Q: The target is a DsrE family protein from Candidatus Lambdaproteobacteria.

Target sequence: MKLGILVVNGDQKNHLEGLARAALERGWSVKVFLNDDGVRLLEDPLLPELAQAGAGISFCETSARSLKIALEKVPRSLKRGTQLQHAMLHQFSDQIVVL

Starting nanobody, numbered sequentially along the chain: DVQLVESGGGLVQAGGSLRVSCAASGRTSSVGLYGWFRQAPGKEREFVAAITVSGGSTYYADSVKGRFTISRDSAKNTVYLQMNSLKPEDTAVYYCAAIKKDNDFWSDYSEGFDYWGQGTQVTVSS

Computed backbone of the complex, before any changes:
Amino acid sequence: MKLGILVVNGDQKNHLEGLARAALERGWSVKVFLNDDGVRLLEDPLLPELAQAGAGISFCETSARSLKIALEKVPRSLKRGTQLQHAMLHQFSDQIVVL
Amino acid sequence: DVQLVESGGGLVQAGGSLRVSCAASGRTSSVGLYGWFRQAPGKEREFVAAITVSGGSTYYADSVKGRFTISRDSAKNTVYLQMNSLKPEDTAVYYCAAIKKDNDFWSDYSEGFDYWGQGTQVTVSS
């Protein structure tokens, strides 16, 4: 199964972790796109940990700049993106969960 | 396998409108998403708009949102980009691109796309 997780709320760390790890443990393909307020999680070590566990993670660069996140400090395992990655999330996923 | 041919580029004055088209041929049933990109001289190629084949969902770069509309005529296997309120900074070569349904690529902007057209020049004069 291919699971897409769209994160638009930066307060959803625990739901993101639980959902992503459970899906990865089942051998599912997982992709995460951080948008709007969700990009606040870029400063959280959870995100590079999920990437190391096998999740494909990207984020909206425009949202991150709007919230003044220091992009040079974001781990390279988290890929800079645009609405293209949002579109690719929909193309990739059998199911999308919005957090 | 899939061939993409853009047309409709040209010279247009600022504030004007132009529609570019992308005719797709070949194994088009394998395509999951079409996109438009553009590249201005001396700049990197940038994402403009995308449309999913299933569901027809549309996505836009912030710089064109509200001014550009992507659409698709599935009977003609043609993707359109309607460009309104054009500005000199919209001047670029516009490329049509497509990604296969089974393509699992994720990370780099344009490198994940399987098929590309040759581009059509759009020039916006002030």

A: All structures and outcomes here are a model's predictions, unverified by measurement.

Q: Is W106F, in the binder's CDR3, likely to hurt the interaction?

A: No, it probably stays about the same. Trp106 rests against the target's Lys31, Ser58 and Leu89. The smaller phenylalanine keeps these contacts and adds Gly56, Gln85 and Met88, so either aromatic ring seems to fit. The starting design remains the reference, the best so far.

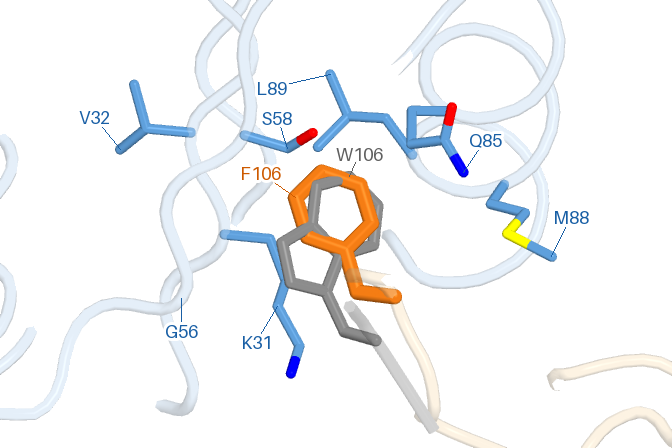
W106F near the target's Lys31, Ser58 and Leu89, with the old side chain gray, the new one orange and target residues blue. Here and below, any dashes link polar atoms that lie close in one sampled model; a bond that most other predictions lack is treated as absent in the text.

Q: Does D104I, also in CDR3, favor binding or disfavor it?

A: The prediction disfavors it. Asp104 lies against the target's Phe92, which might seem a good neighbor for isoleucine, yet the variant has no reliable placement on the target. The aspartate may supply something besides packing, and it stays.

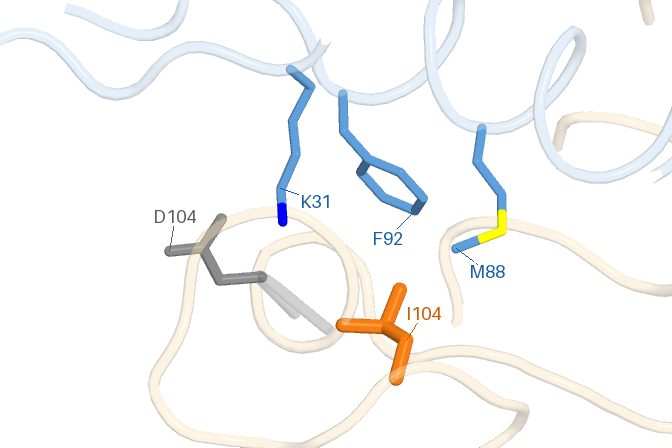
D104I with the target's Lys31, Met88 and Phe92.

Q: True or false: T52N/I99M/W106F would favor binding.

A: True, as modelled, and this becomes the reference. In CDR2, Thr52 only grazes the target's Ala87, whereas the longer amide of Asn52 hydrogen-bonds to that residue's backbone and to target His90. In CDR3, flexible Met99 settles against target Met88, which Ile99 hardly reaches, and Phe106 spreads across the target's strands and helix. Binder Leu33 and Lys101 lose contacts with target Gln91. W106F alone is neutral, so the other replacements probably matter, but their shares are unclear.

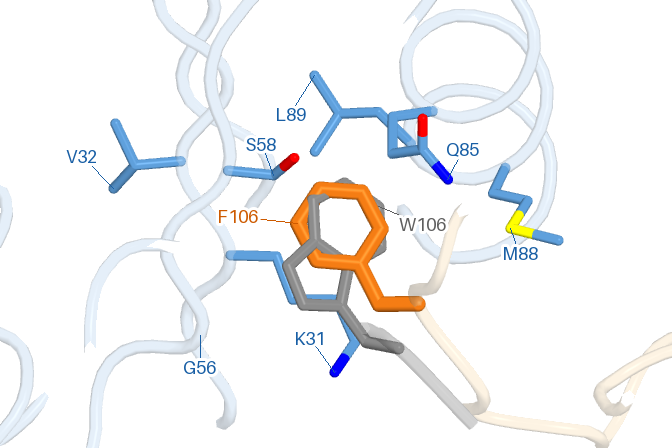
W106F among the target's Lys31, Val32, Ser58, Met88 and Leu89.

Q: Is G32D/D104L/F106L worth making?

A: Probably not; predicted binding falls sharply, with no dependable pose. In the reference, CDR1's Gly32 skims the target's Gln91, while binder Asp104 forms a salt bridge with target Lys2 and a backbone hydrogen bond to target Lys31. This design removes that charge and the ring of binder Phe106 while enlarging the glycine, so blame cannot be divided.

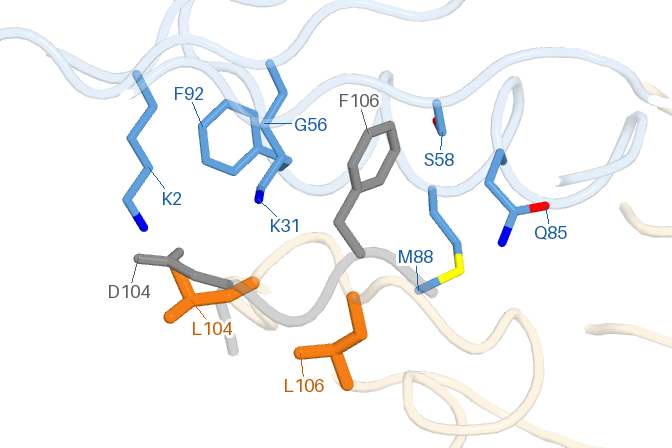
F106L and D104L near the target's Lys2, Lys31, Met88 and Phe92.

Q: Should I expect Y109A, in CDR3, to leave binding intact or change it?

A: Expect it to stay roughly intact. Tyr109 has no consistent partner in the reference, and alanine tucks against the target's Leu84. The ring seems dispensable here, but removing it brings no gain, so it stays.

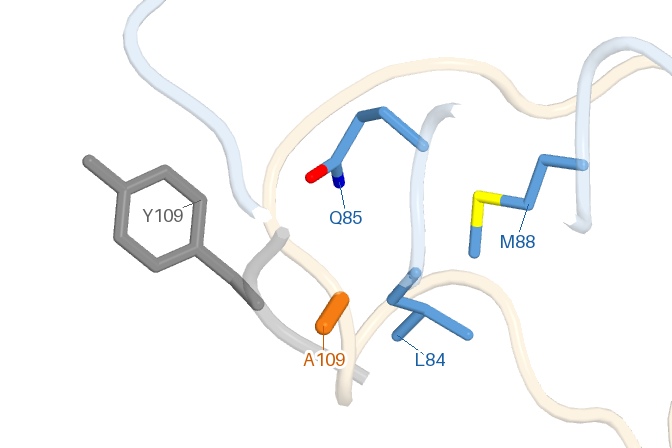
Y109A with the target's Leu84, Gln85 and Met88.

Q: Is binding better after D108Q, in CDR3?

A: No, it is predicted to be about the same. Asp108 only brushes the target's Arg80 and Gln85. The longer, neutral glutamine leans on Arg80, suggesting the charge is not essential. The reference stands.

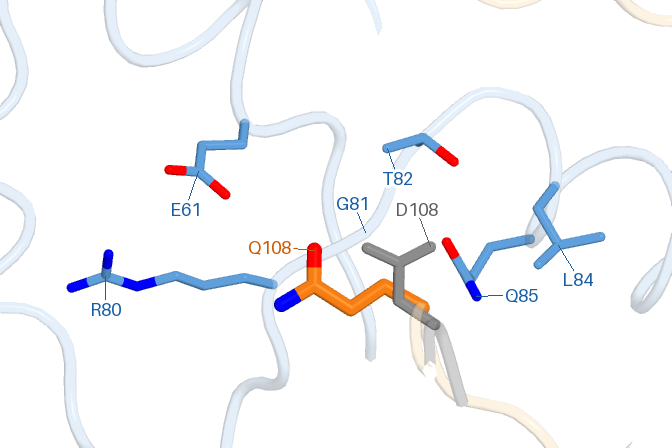
D108Q near the target's Arg80 and Gln85.

Q: Would L33H/S57P/F106I hurt the interaction?

A: Yes, probably severely, and no credible complex emerges. CDR1's Leu33 sits against the target's Ala87, and CDR2's Ser57 just reaches target His90. A more polar histidine, a backbone-constraining proline or the loss of the flat ring at binder position 106 could each be responsible. None is kept.

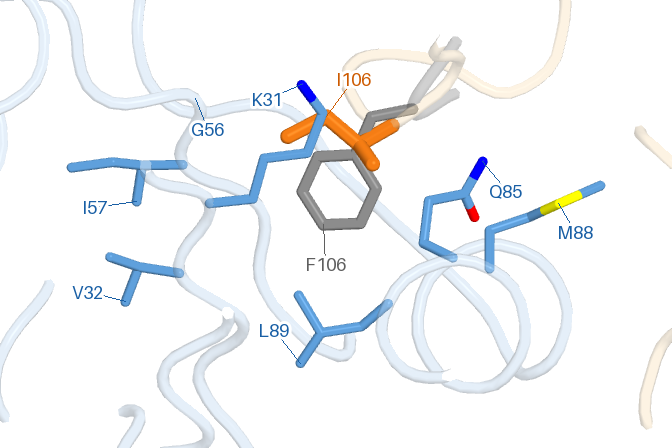
F106I among the target's Lys31, Val32, Met88 and Leu89.

Q: Does F113E, in CDR3, favor or disfavor binding?

A: It strongly disfavors it in the prediction. Phe113 covers the target's Leu84 and Met88, and with glutamate the binder finds no convincing position. A charge probably suits this hydrophobic patch poorly, so the phenylalanine stays.

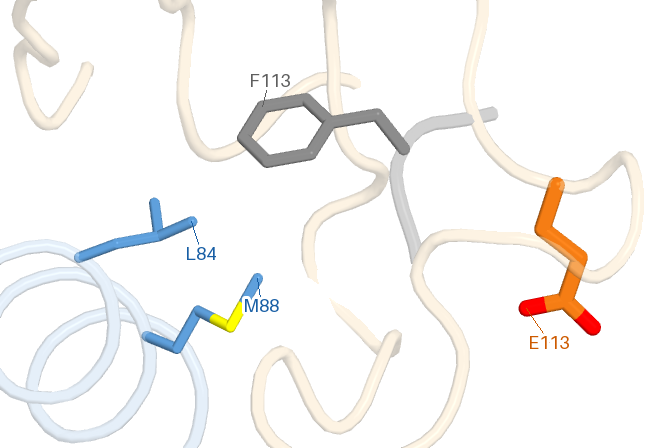
F113E laid onto the earlier design's pose, beside the target's Leu84 and Met88.

Q: True or false: L33Y/S107D/D108N would improve on the reference.

A: False; modelled binding is far worse, with no reliable pose. In the reference, binder Leu33 touches target Ala87, and CDR3's Ser107 makes a backbone hydrogen bond to target Gln85, which binder Asp108 hardly touches. Tyrosine may crowd the helix, or the shifted charge may unsettle the loop, but neither effect is isolated.

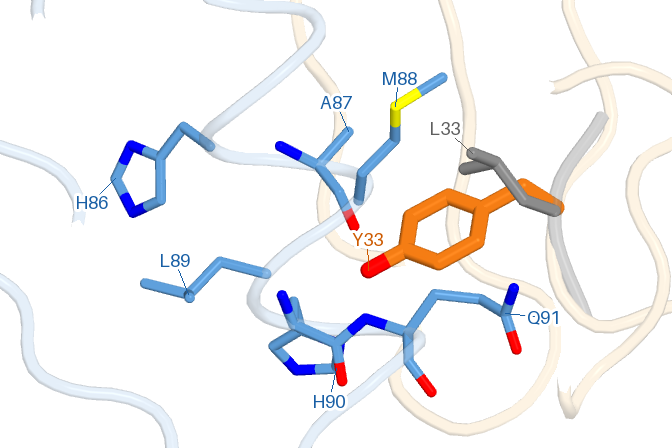
L33Y laid onto the earlier design's pose, near the target's Ala87, His90 and Gln91.

Q: What about G32F on its own? Worth it?

A: Probably not; a large loss is predicted. Binder Gly32 makes only glancing contact with target Gln91, and the phenylalanine variant cannot be placed with confidence. The loop may need glycine's small size or backbone freedom, so it stays.

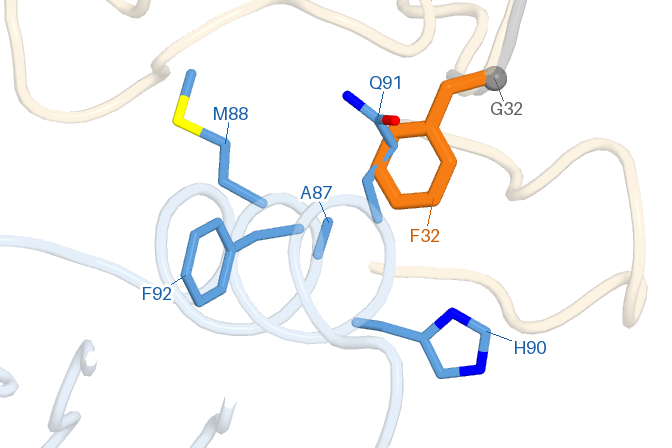
G32F laid onto the earlier design's pose, near the target's Gln91 and Phe92.

Q: Would G32L/K100F/K101R leave binding intact or change it?

A: Change it, for the worse, according to the model. The pose shifts, with binder Leu32 meeting target Gln91 and Phe92, and binder Met99 and Phe105 also reaching Phe92. In CDR3, Phe100 lacks the backbone hydrogen bond Lys100 makes to target Gln91, and Arg101 only grazes the target. Binder Leu33, Asn52 and Tyr59 lose contacts with target Ala87 or His86. The new packing apparently cannot repay these losses, and the reference stands.

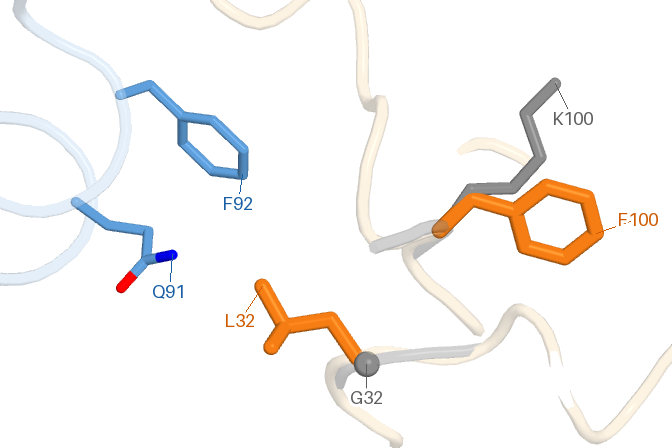
G32L and K100F near the target's Gln91 and Phe92, with the old binder laid onto the new pose.

Q: Is binding better after Y59V, in CDR2?

A: No, it is predicted to be much worse. Tyr59 lies across the target's His86 and Ala87, and the valine design has no trustworthy pose. Valine is probably too short to cover that stretch of helix, so tyrosine stays.

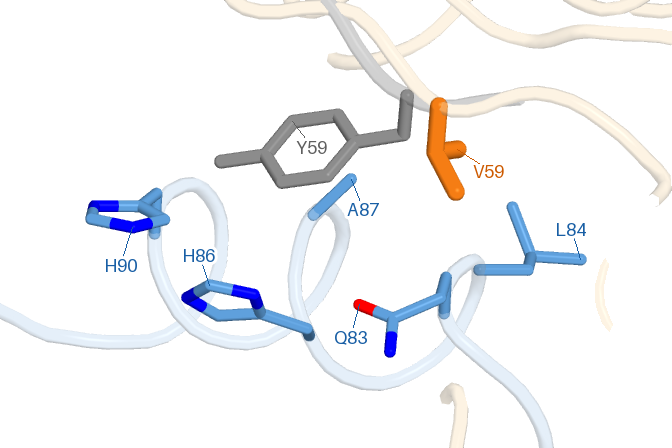
Y59V near the target's Gln83, His86 and Ala87.

Q: Is F105S, in CDR3, likely to hurt the interaction?

A: No, it should help, and it becomes the reference. Both phenylalanine and serine make only slight contact with target Met88, so direct contacts do not explain the gain. Binder Lys101 recovers its backbone hydrogen bond to target Gln91, suggesting that a small polar residue lets the loop sit better.

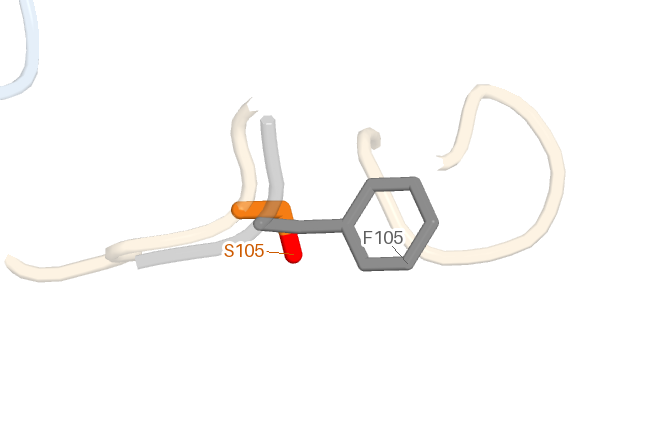
F105S, with no target residue close enough to be drawn.

Q: Does D104V favor or disfavor binding?

A: It is predicted to disfavor it. Binder Asp104 pairs with target Lys2, makes a backbone hydrogen bond to Lys31 and rests on Phe92. Valine scarcely reaches any of them, and binder Phe106 loses contact with target Ile57. Together with the isoleucine result, this suggests the site prefers a negative charge to a hydrophobic group. Aspartate stays.

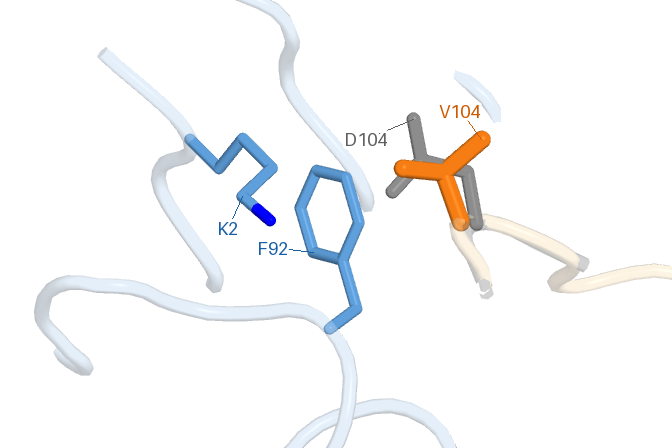
D104V with the target's Lys2 and Phe92.

Q: True or false: S107Q would favor binding.

A: True, in the prediction, and it is carried forward. Binder Ser107 now barely meets target Gln85, whereas glutamine is long enough to hydrogen-bond to the backbone of target Ile57 and lie against Lys79. Binder Asp108 and Tyr109 gain hydrogen bonds to target Gln85 and Arg80, respectively. Together these seem to outweigh the lost bond between binder Asp104 and target Lys31.

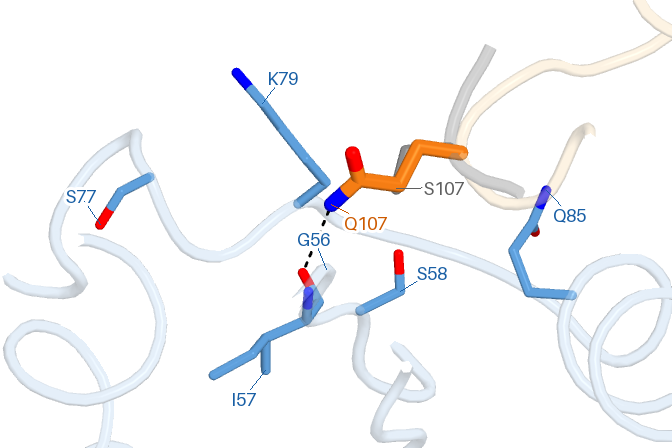
S107Q near the target's Ile57, Lys79 and Gln85.

Q: Is D108W worth it?

A: Probably not; binding is predicted to fall. Binder Trp108 keeps the aspartate's backbone hydrogen bond to target Gln85 and adds packing from Lys31 to Lys79, including Gly56, Ile57 and Ser58. However, binder Asn52, Met99 and Lys100 lose contacts with target Ala87, Met88 and Gln91, respectively. The bulky ring may pull the binder off the helix, and it is not kept.

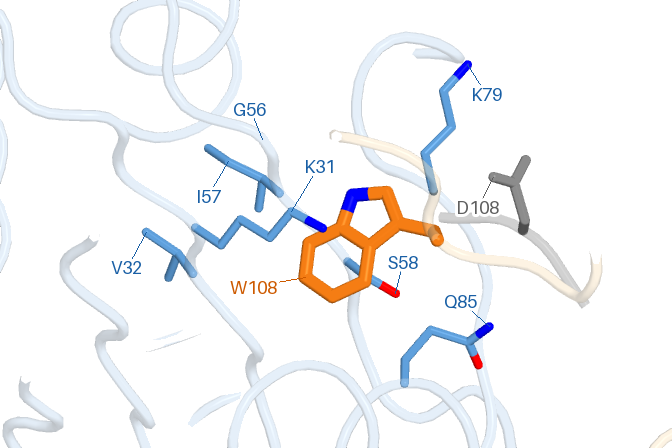
D108W among the target's Lys31, Ile57, Ser58, Lys79 and Gln85.

Q: Should I expect N52T/K100R/Q107S to leave binding intact?

A: No, expect it to weaken. Binder Thr52 lacks asparagine's hydrogen bonds to target Ala87 and His90. Binder Ser107 trades target Ile57 and Lys79 for a backbone bond to Gln85, and binder Tyr109 releases target Arg80, though binder Asp104 regains its bond to target Lys31. Binder Arg100 preserves the backbone bond to target Gln91, so the two reversions are the likelier causes. The reference stands.

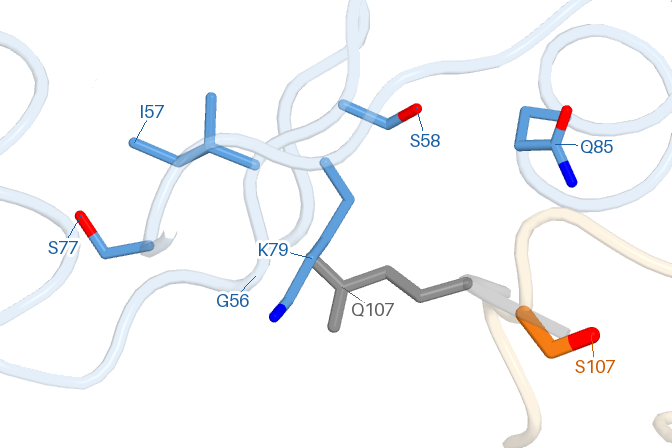
Q107S near the target's Ile57, Lys79 and Gln85.

Q: Is binding better after D104V/S105M/D108L?

A: No, it is modelled as far worse, with no dependable pose. Three polar CDR3 residues turn hydrophobic, including Asp104, which pairs with target Lys2, and Asp108, whose backbone bonds to target Gln85. D104V is already unfavorable alone, and the other two may deepen the loss. None is kept.

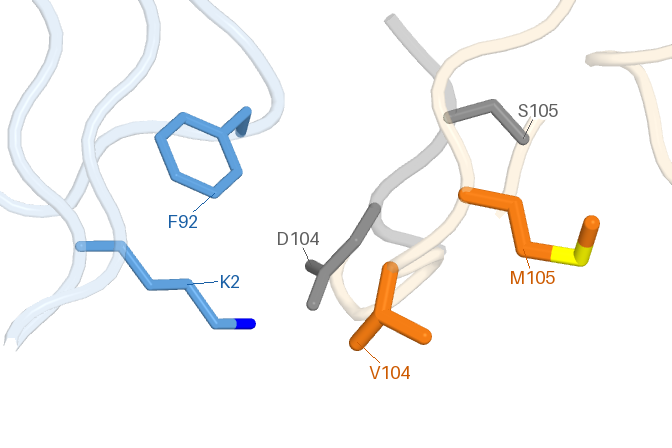
D104V and S105M laid onto the earlier design's pose, near the target's Lys2 and Phe92.

Q: Is K101Y, in CDR3, likely to hurt the interaction?

A: Yes, a large drop is predicted. Lys101 makes a backbone hydrogen bond to target Gln91, which tyrosine only brushes. Binder Asp104, Phe106 and Asp108 also lose contacts with target Phe92, Phe33 and Gln85, respectively, suggesting that the ring disturbs the wider loop. Lysine stays.

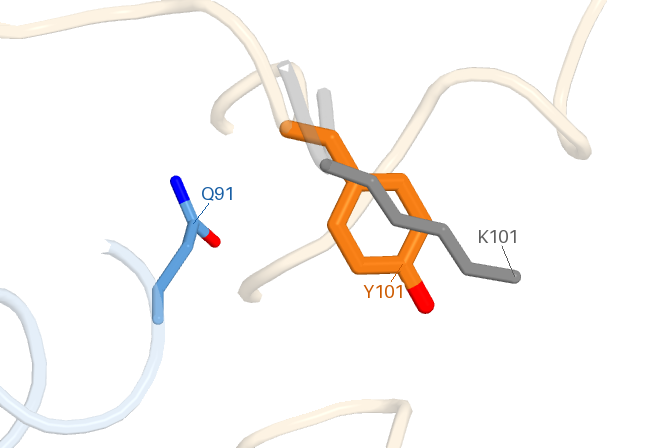
K101Y beside the target's Gln91.

Q: Which design is best overall?

A: The one carrying T52N/I99M/F105S/W106F/S107Q. It is predicted to bind far better than the start, with moderate confidence in the interface.

Final sequence: DVQLVESGGGLVQAGGSLRVSCAASGRTSSVGLYGWFRQAPGKEREFVAAINVSGGSTYYADSVKGRFTISRDSAKNTVYLQMNSLKPEDTAVYYCAAMKKDNDSFQDYSEGFDYWGQGTQVTVSS

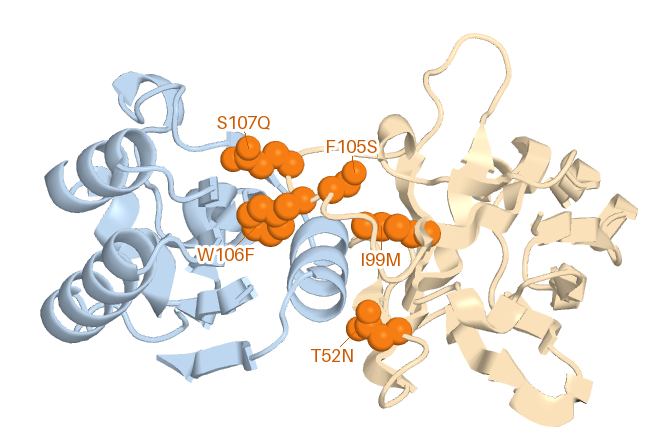
The final complex, with the target pale blue, the binder pale orange and side chains that differ from the start as orange spheres.

Q: What does this target want from a binder?

A: The predictions favor hydrophobic cover along the target helix from Gln83 to Phe92. The binder's framework residues Phe37 and Phe47 meet Leu84, Phe113 and Met99 cover Met88, and Leu33 and Tyr59 lie on Ala87. An aromatic ring at binder position 106 bridges that helix and the neighboring strands.

Around this core, they favor polar side chains that reach a partner: binder Asn52 for target Ala87 and His90, Asp104 for target Lys2, and Gln107 for the backbone of target Ile57. Binder Lys100 and Lys101 hold target Gln91 through backbone hydrogen bonds, and small, polar serine suits binder position 105.

On the binder, the predictions argue against bulk at 32, tyrosine at 101, tryptophan at 108, valine at 59, a negative charge at 113 and hydrophobic replacements at 104. Extra packing is a poor trade when it costs the existing contacts along the target helix.